A proline, the only one in the binding site, sits beside a leucine in a short loop between helices of KdsD, an arabinose 5-phosphate isomerase from Pseudomonadota. Around it lie aliphatic and acidic side chains.

Target sequence: MAEERTVFQSISRKHVLSLGPHASVRDAAGVMTRANCGSVLIMEPPDIVLGILTERDLMTRVLAKGLDPDRTAVREVMTPNPICVSPETLVSDAVVLMLERGFRHLPLVSGTKILGVFSVRDALPREIGVALGQAEFNAQVNDVLG

Starting 74-residue minibinder: SAEEILKEILRPIAKLALRTLSKDELASTMNTLIGIYKKDPESIFGKLFMAILEATKKNPKYDEIYQEMKKRLQ

Backbone model:
């Protein structure tokens, strides 16, 4: 079998960023900003994953909809019941799943324990991932201008 | 064409990978990319795999990686 990396081997952040379901959207934005992290898990004790909320969700489901971030609970705007994968999942399988489903973040779960979140950005060495992202953006701009 | 433009953009990234990654890092990256390529060759990740593979073909330093990836494509 190939010696491909697993999602657990590829993540740089192993600390789980989380909030309870009744936390406000403002709390979520604050936590993501302070941690410099693009997503937060919505969890219920002891370790139940209820949903995931991303920076994109804040833009599309909160700001674009005119919702009050102090009065909107994260459970109202989160993606419920996110697809989770085991830490032994191969990076290639995770990326293909994310491409097929349009997700950019996958929680890693072993039994009841949350071990981290794999981001599509974890799939490649940082310099290569940055260069690829820039190339993808440039290709989209050229299509528009051409 | 958009395909030709993408190839011209990916070629420098492939050369960057060979220049900046150790052989072990490049091998690990190619192990991930070949898995994506086999399932979704038209994705940007799949196309990057082919660009790096082509770059290794012409570089004797990376012949072992090239041959291993070619074997896996069979």
């Amino acid at each position: 079998m190939a010696e491909e990396r697993t999602v657990f081997q590829s993540i740089s952040r192993k600390h789980v960023l989380s909030l309870g379901p009744h936390a406000s959207v403002r709390d979520a934005a604050g936590v993501m900003t302070r941690a410099n992290c693009g997503s937060v898990l919505i969890m219920e004790p002891p370790d139940i994953v209820l949903g995931i909320l991303t920076e994109r969700d804040l833009m599309t489901r909160v700001l674009a909809k005119g919702l009050d971030p102090d009065r909107t609970a994260v459970r109202e705007v989160m993606t419920p019941n996110p697809i989770c994968v085991s830490p032994e999942t191969l990076v290639s399988d995770a990326v293909v799943l994310m491409l097929e489903r349009g997700f950019r973040h996958l929680p890693l779960v072993s039994g009841t324990k949350i071990l981290g979140v794999f981001s599509v950005r974890d799939a490649l060495p940082r310099e290569i991932g940055v260069a690829l992202g820039q190339a993808e953006f440039n290709a989209q701009v050229n299509d528009v201008l051409g | 064409s958009a395909e030709e433009i993408l190839k011209e953009i990916l070629r420098p990234i492939a050369k960057l990978a060979l220049r900046t990654l150790s052989k072990d890092e490049l091998a690990s990256t190619m192990n991930t990319l070949i898995g994506i390529y086999k399932k979704d060759p038209e994705s940007i990740f799949g196309k990057l795999f082919m660009a790096i593979l082509e770059a290794t073909k012409k570089n004797p330093k990376y012949d072992e990686i090239y041959q291993e990836m070619k074997k896996r494509l069979q």

All structures and effects described here are computed, and none has been confirmed by experiment. Mutations are always in the binder, and each step is compared with the current lead, initially the starting design.

Once Asp40→His/Ser43→Leu is made, the binder is predicted to grip the target more tightly. Both loop positions previously only grazed target Leu99. Leu43 now packs against it, while His40 meets target Val96 and hydrogen-bonds to Glu100. Removing a carboxylate near that glutamate and adding nonpolar surface may both help. This variant becomes the current lead.

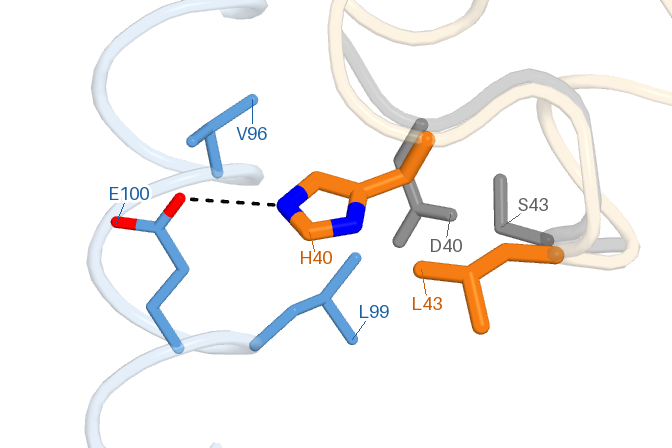
Asp40→His/Ser43→Leu near target Val96, Leu99 and Glu100, with old side chains gray, new ones orange and target residues blue. Dashes in these pictures mark polar contacts in a single prediction; the text goes by what most predictions agree on, which may be fewer bonds.

For Leu33→Phe/Ile36→Thr/Glu64→Asp, predicted binding strength shrinks sharply, and no reliable pose emerges. In helix 2, Leu33 had contacted target Leu124, and Ile36 target Ser92 and Val95; Glu64 had no steady partner. Bulk at 33 or polarity at 36 may disrupt this largely nonpolar fit.

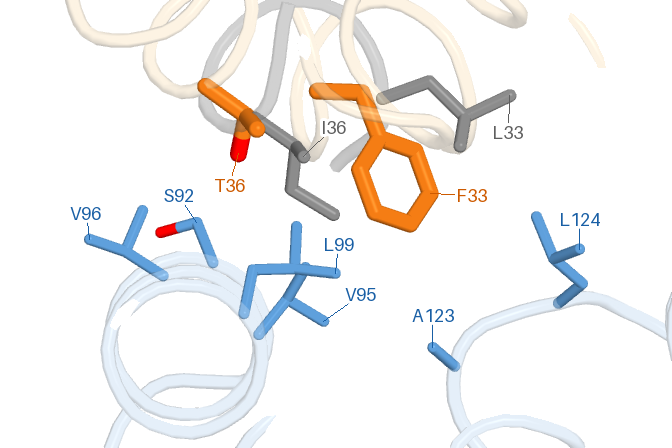
Ile36→Thr/Leu33→Phe near target Ser92, Val95 and Leu124.

All told, Asn31→Leu/Ile44→Arg/Phe45→Trp is modelled to bind more strongly. In helix 3, Trp45 keeps phenylalanine's contacts with target Val120, Ala123 and Leu124 and adds Val95, Leu99 and Leu132, plausibly filling a hydrophobic hollow. Leu31 trades a hydrogen bond to the target backbone for packing along Ala2, Glu3 and Glu4. Arg44 loses target Leu132, and Leu43 loses target Leu99. All three mutations carry forward.

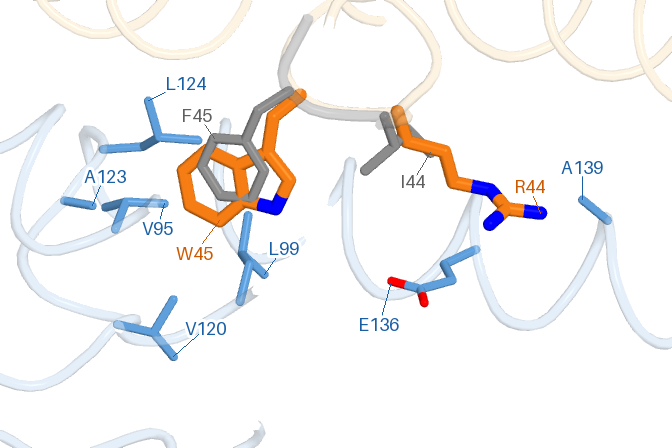
Phe45→Trp/Ile44→Arg near target Val95, Leu99, Leu124 and Glu136.

With Leu31→Phe/Arg44→Leu, the binder is expected to grip about as tightly as the current lead. Phe31 adds target Met1, and Leu44 adds target Leu132 and Ala135. The contacts do not explain why this extra packing brings no gain, and neither mutation is kept.

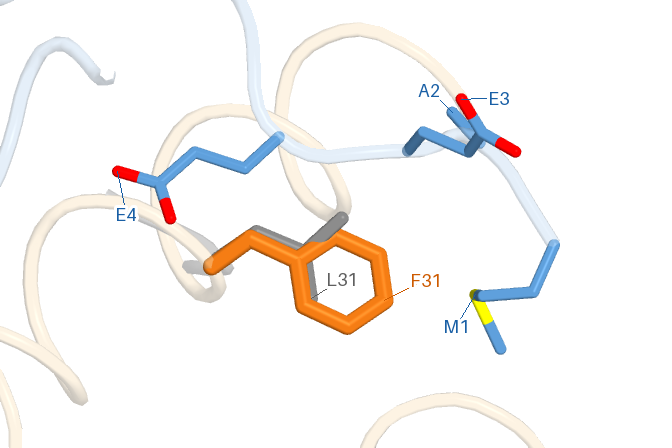
Leu31→Phe beside target Met1 through Glu4.

For Ala17→Asp/Lys39→Ser, computed binding strength falls steeply. The pose shifts, and helix 1 position 17 leaves target Ile128 for Gly129 and Ala131. Ser39 still meets target Val96, but Trp45 loses target Val95. A carboxylate probably suits the isoleucine surface poorly, although losing the lysine may also matter.

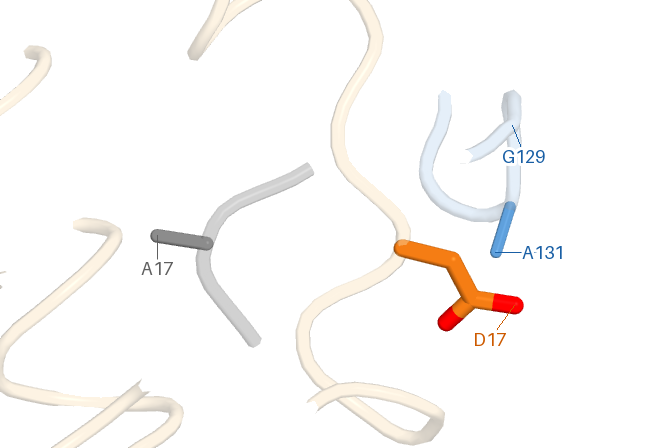
Ala17→Asp near target Gly129 and Ala131, with the old binder laid onto the new pose.

Overall, Leu21→Val/Trp45→Phe is predicted to bind far more weakly. In a shifted pose, loop position 21 leaves target Pro125 and position 45 loses its whole hydrophobic patch. The smaller side chains may lack the reach to hold the binder in place.

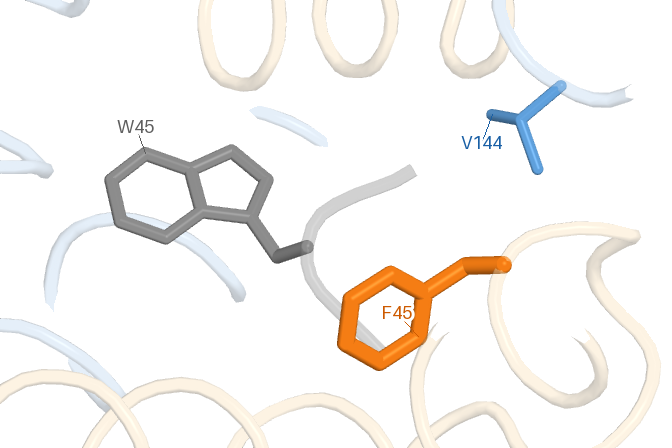
Trp45→Phe and target Val144, with the old binder laid onto the new pose.

Once Asp24→Leu/Leu31→Met is made, the modelled grip stays about the same. Position 24 in helix 2 still only brushes target Ala2. Met31 retains target Glu4 but gives up Ala2 and Glu3, suggesting some latitude in this packing. The current lead stands.

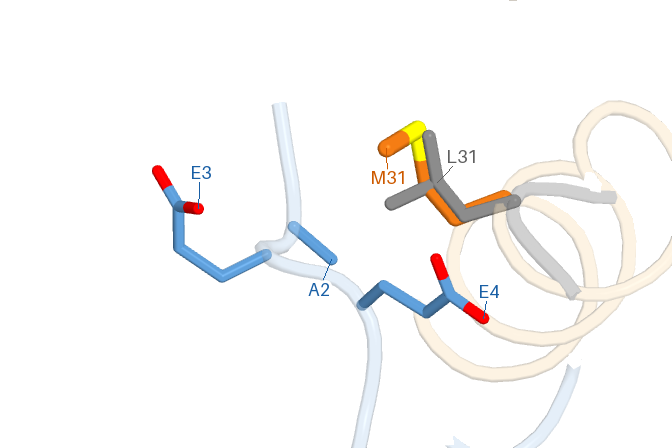
Leu31→Met beside target Ala2, Glu3 and Glu4.

For Ala2→Asn/Thr32→Gln, predicted binding strength declines. Binder position 2 has little contact in either form. Gln32 gains hydrogen bonds to target Arg5 and the Ala123 backbone but leaves Ser92, while binder Thr29 and Leu33 lose target Pro125 and Leu124, respectively. The longer side chain may gain polar bonds at the expense of neighbouring packing.

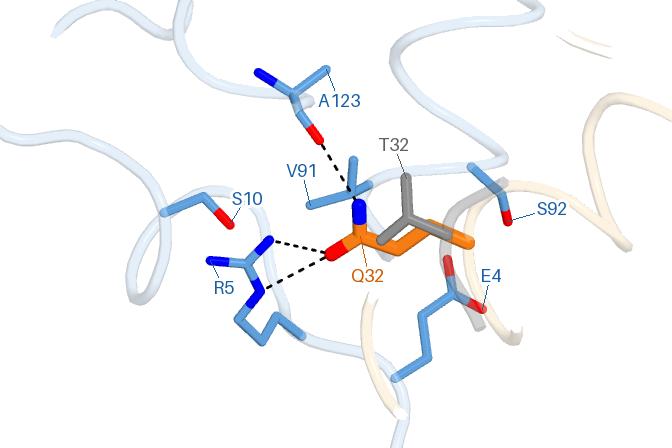
Thr32→Gln near target Glu4, Arg5, Val91 and Ala123.

Taken together, Ile9→Met/Leu31→Lys/Thr32→Lys is computed to bind much more weakly. The binder cannot be placed with confidence. Previously, Ile9 met target Ala135, Leu31 the target's N-terminus, and Thr32 target Val91 and Ser92. Burying lysine charges may be costly despite the nearby glutamates.

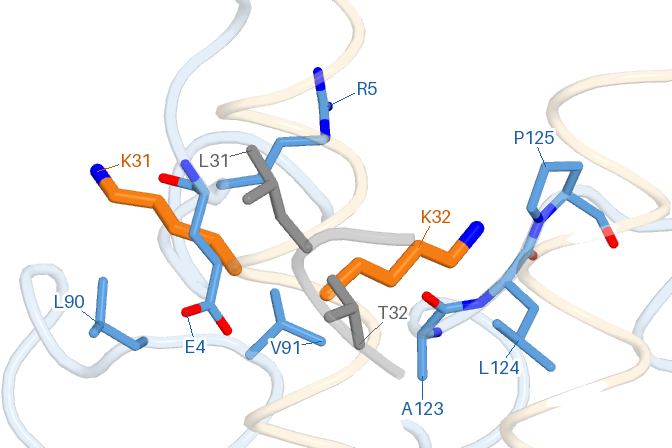
Thr32→Lys/Leu31→Lys laid onto the earlier pose, near target Glu4, Arg5 and Val91.

With Thr32→Val/Arg44→Ile, the binder is predicted to grip more tightly. Val32, threonine's nonpolar look-alike, keeps target Val91 and exchanges Ser92 for Glu4. Ile44 reaches target Leu132 and Ala135 as well as Glu136, and binder helix 1 gains target Val144 and Leu145. Leu44 made the same contacts as Ile44 without a gain, which hints at a role for Val32, though neither mutation is isolated. Both join the current lead.

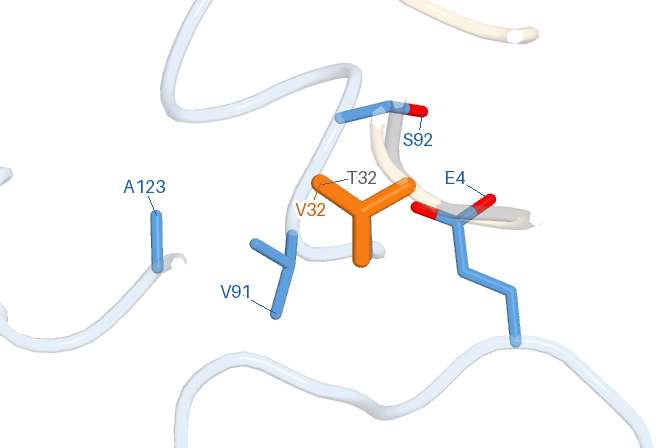
Thr32→Val near target Glu4, Val91, Ser92 and Ala123.

For Leu31→Asn/Trp45→Phe, modelled binding strength drops greatly. Phe45 retains only target Val120 and Leu124. Asn31 hydrogen-bonds to the target Ala2 backbone but loses Met1 and Glu3, and helix 1 releases target Val144 and Leu145. Reduced nonpolar coverage is the likely cost.

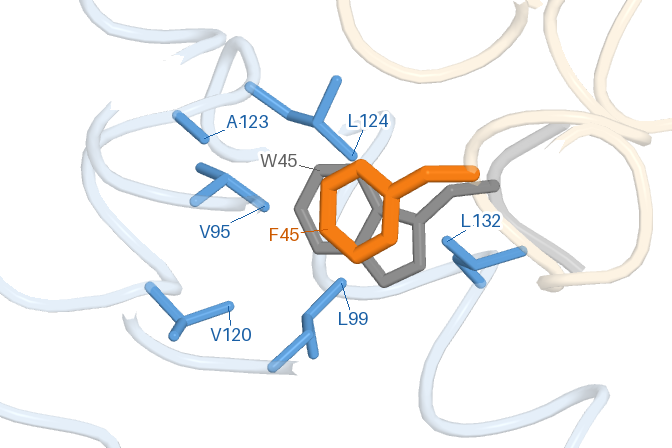
Trp45→Phe among target Val95, Leu99, Val120, Leu124 and Leu132.

All told, Leu31→Arg/Val32→Asn/Gly35→Leu is expected to bind far more weakly. The binder moves: Arg31 packs only against target Ala2, Asn32 merely skims target Glu4 and Val91, and Leu35 meets target Ser92. Helix 1 again loses the target's C-terminus. Added polarity or bulk along helix 2 could be responsible.

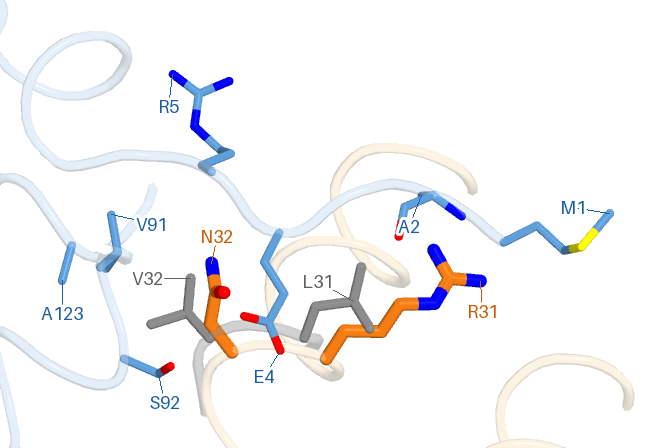
Val32→Asn/Leu31→Arg near target Ala2, Glu4 and Val91.

Once Ala2→Leu/His40→Met/Glu68→Lys is made, the predicted grip is much looser, with no dependable pose. Binder Ala2 had touched target Val144, and Glu68 in helix 4 target Met1. Methionine cannot reproduce the His40 hydrogen bond to target Glu100, but any of the mutations could contribute.

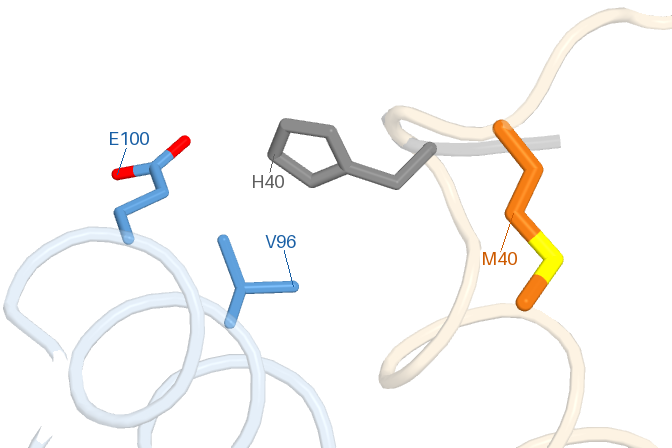
His40→Met laid onto the earlier pose, beside target Val96 and Glu100.

For Ile36→Val/Leu48→Ile, computed binding strength persists. Val36 keeps target Ser92, Val95 and Val96, and Ile48 in helix 3 keeps target Leu132. These conservative aliphatic exchanges appear tolerated despite some contacts lapsing elsewhere, but are not carried forward.

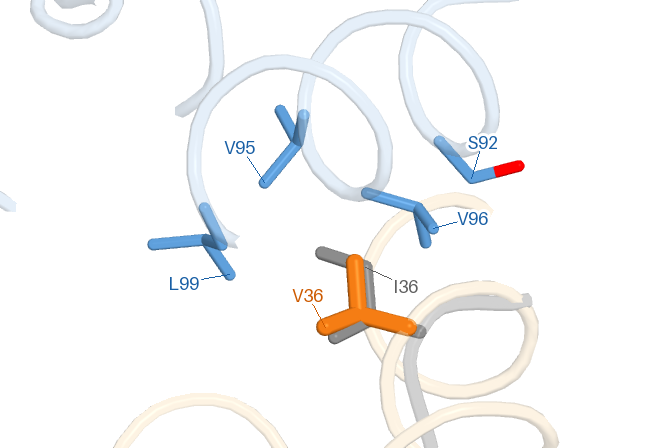
Ile36→Val near target Ser92, Val95, Val96 and Leu99.

Overall, Ser28→Gln/Gly35→Leu is modelled to bind far more weakly. Both helix 2 positions previously made only glancing contact. Gln28 now hydrogen-bonds to the target backbone at Glu3 and Arg5, and Leu35 packs against target Ser92. However, binder Ile36 loses that serine, and binder Ala27 and Leu31 lose target Met1, suggesting that the larger residues crowd the interface.

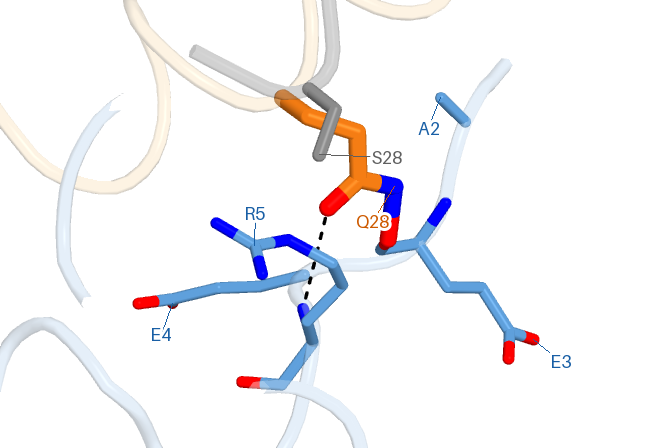
Ser28→Gln beside target Ala2 through Arg5.

With Leu6→Ile/His40→Lys, the binder is predicted to grip about as tightly as the current lead, which is retained. Ile6 keeps target Val144 and Leu145. Lys40 replaces the hydrogen bond to target Glu100 with a salt bridge, apparently a comparable way to engage the carboxylate.

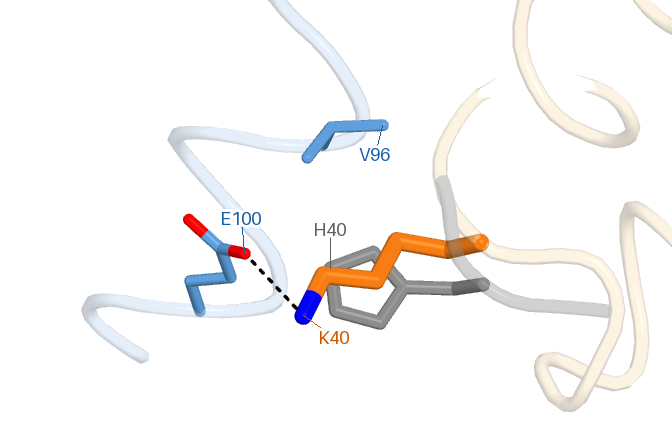
His40→Lys beside target Val96 and Glu100.

The best design overall carries Asn31→Leu/Thr32→Val/Asp40→His/Ser43→Leu/Phe45→Trp, with position 44 back at isoleucine. It is predicted to bind far more strongly than the start, through a confidently modelled interface.

Final sequence: SAEEILKEILRPIAKLALRTLSKDELASTMLVLIGIYKKHPELIWGKLFMAILEATKKNPKYDEIYQEMKKRLQ

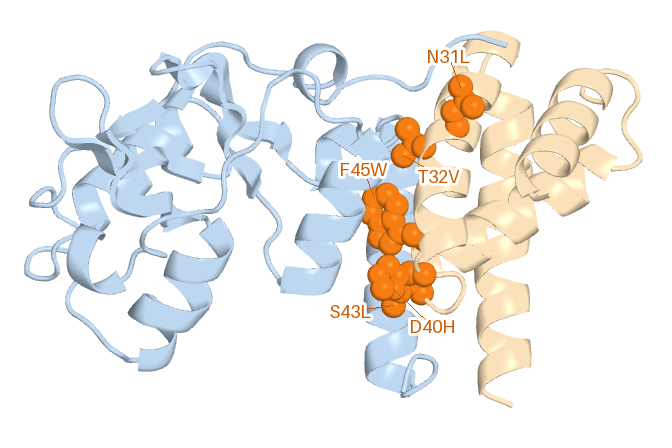
The final complex, with the target pale blue, the binder pale orange and side chains that differ from the start as orange spheres.

The predictions favor a broad hydrophobic face centred on binder Trp45, spanning the target patch that includes Val95, Leu99, Leu124 and Leu132. Aliphatic residues at binder positions 33, 36, 43, 44 and 48 surround it. Helix 1 and Leu21 extend the face over target Pro125, Ile128 and the C-terminus. On helix 2, the favored designs have a sizeable nonpolar residue at 31, a compact valine at 32 and glycine at 35. At binder position 40, histidine or lysine supplies a polar partner for target Glu100.

The predictions disfavor variants that shrink Trp45, put charge at 17, place charged or amide side chains at 31 or 32, or add bulk at 35, although each was tested only alongside other mutations. In these models, new hydrogen bonds do not make up for lost hydrophobic packing.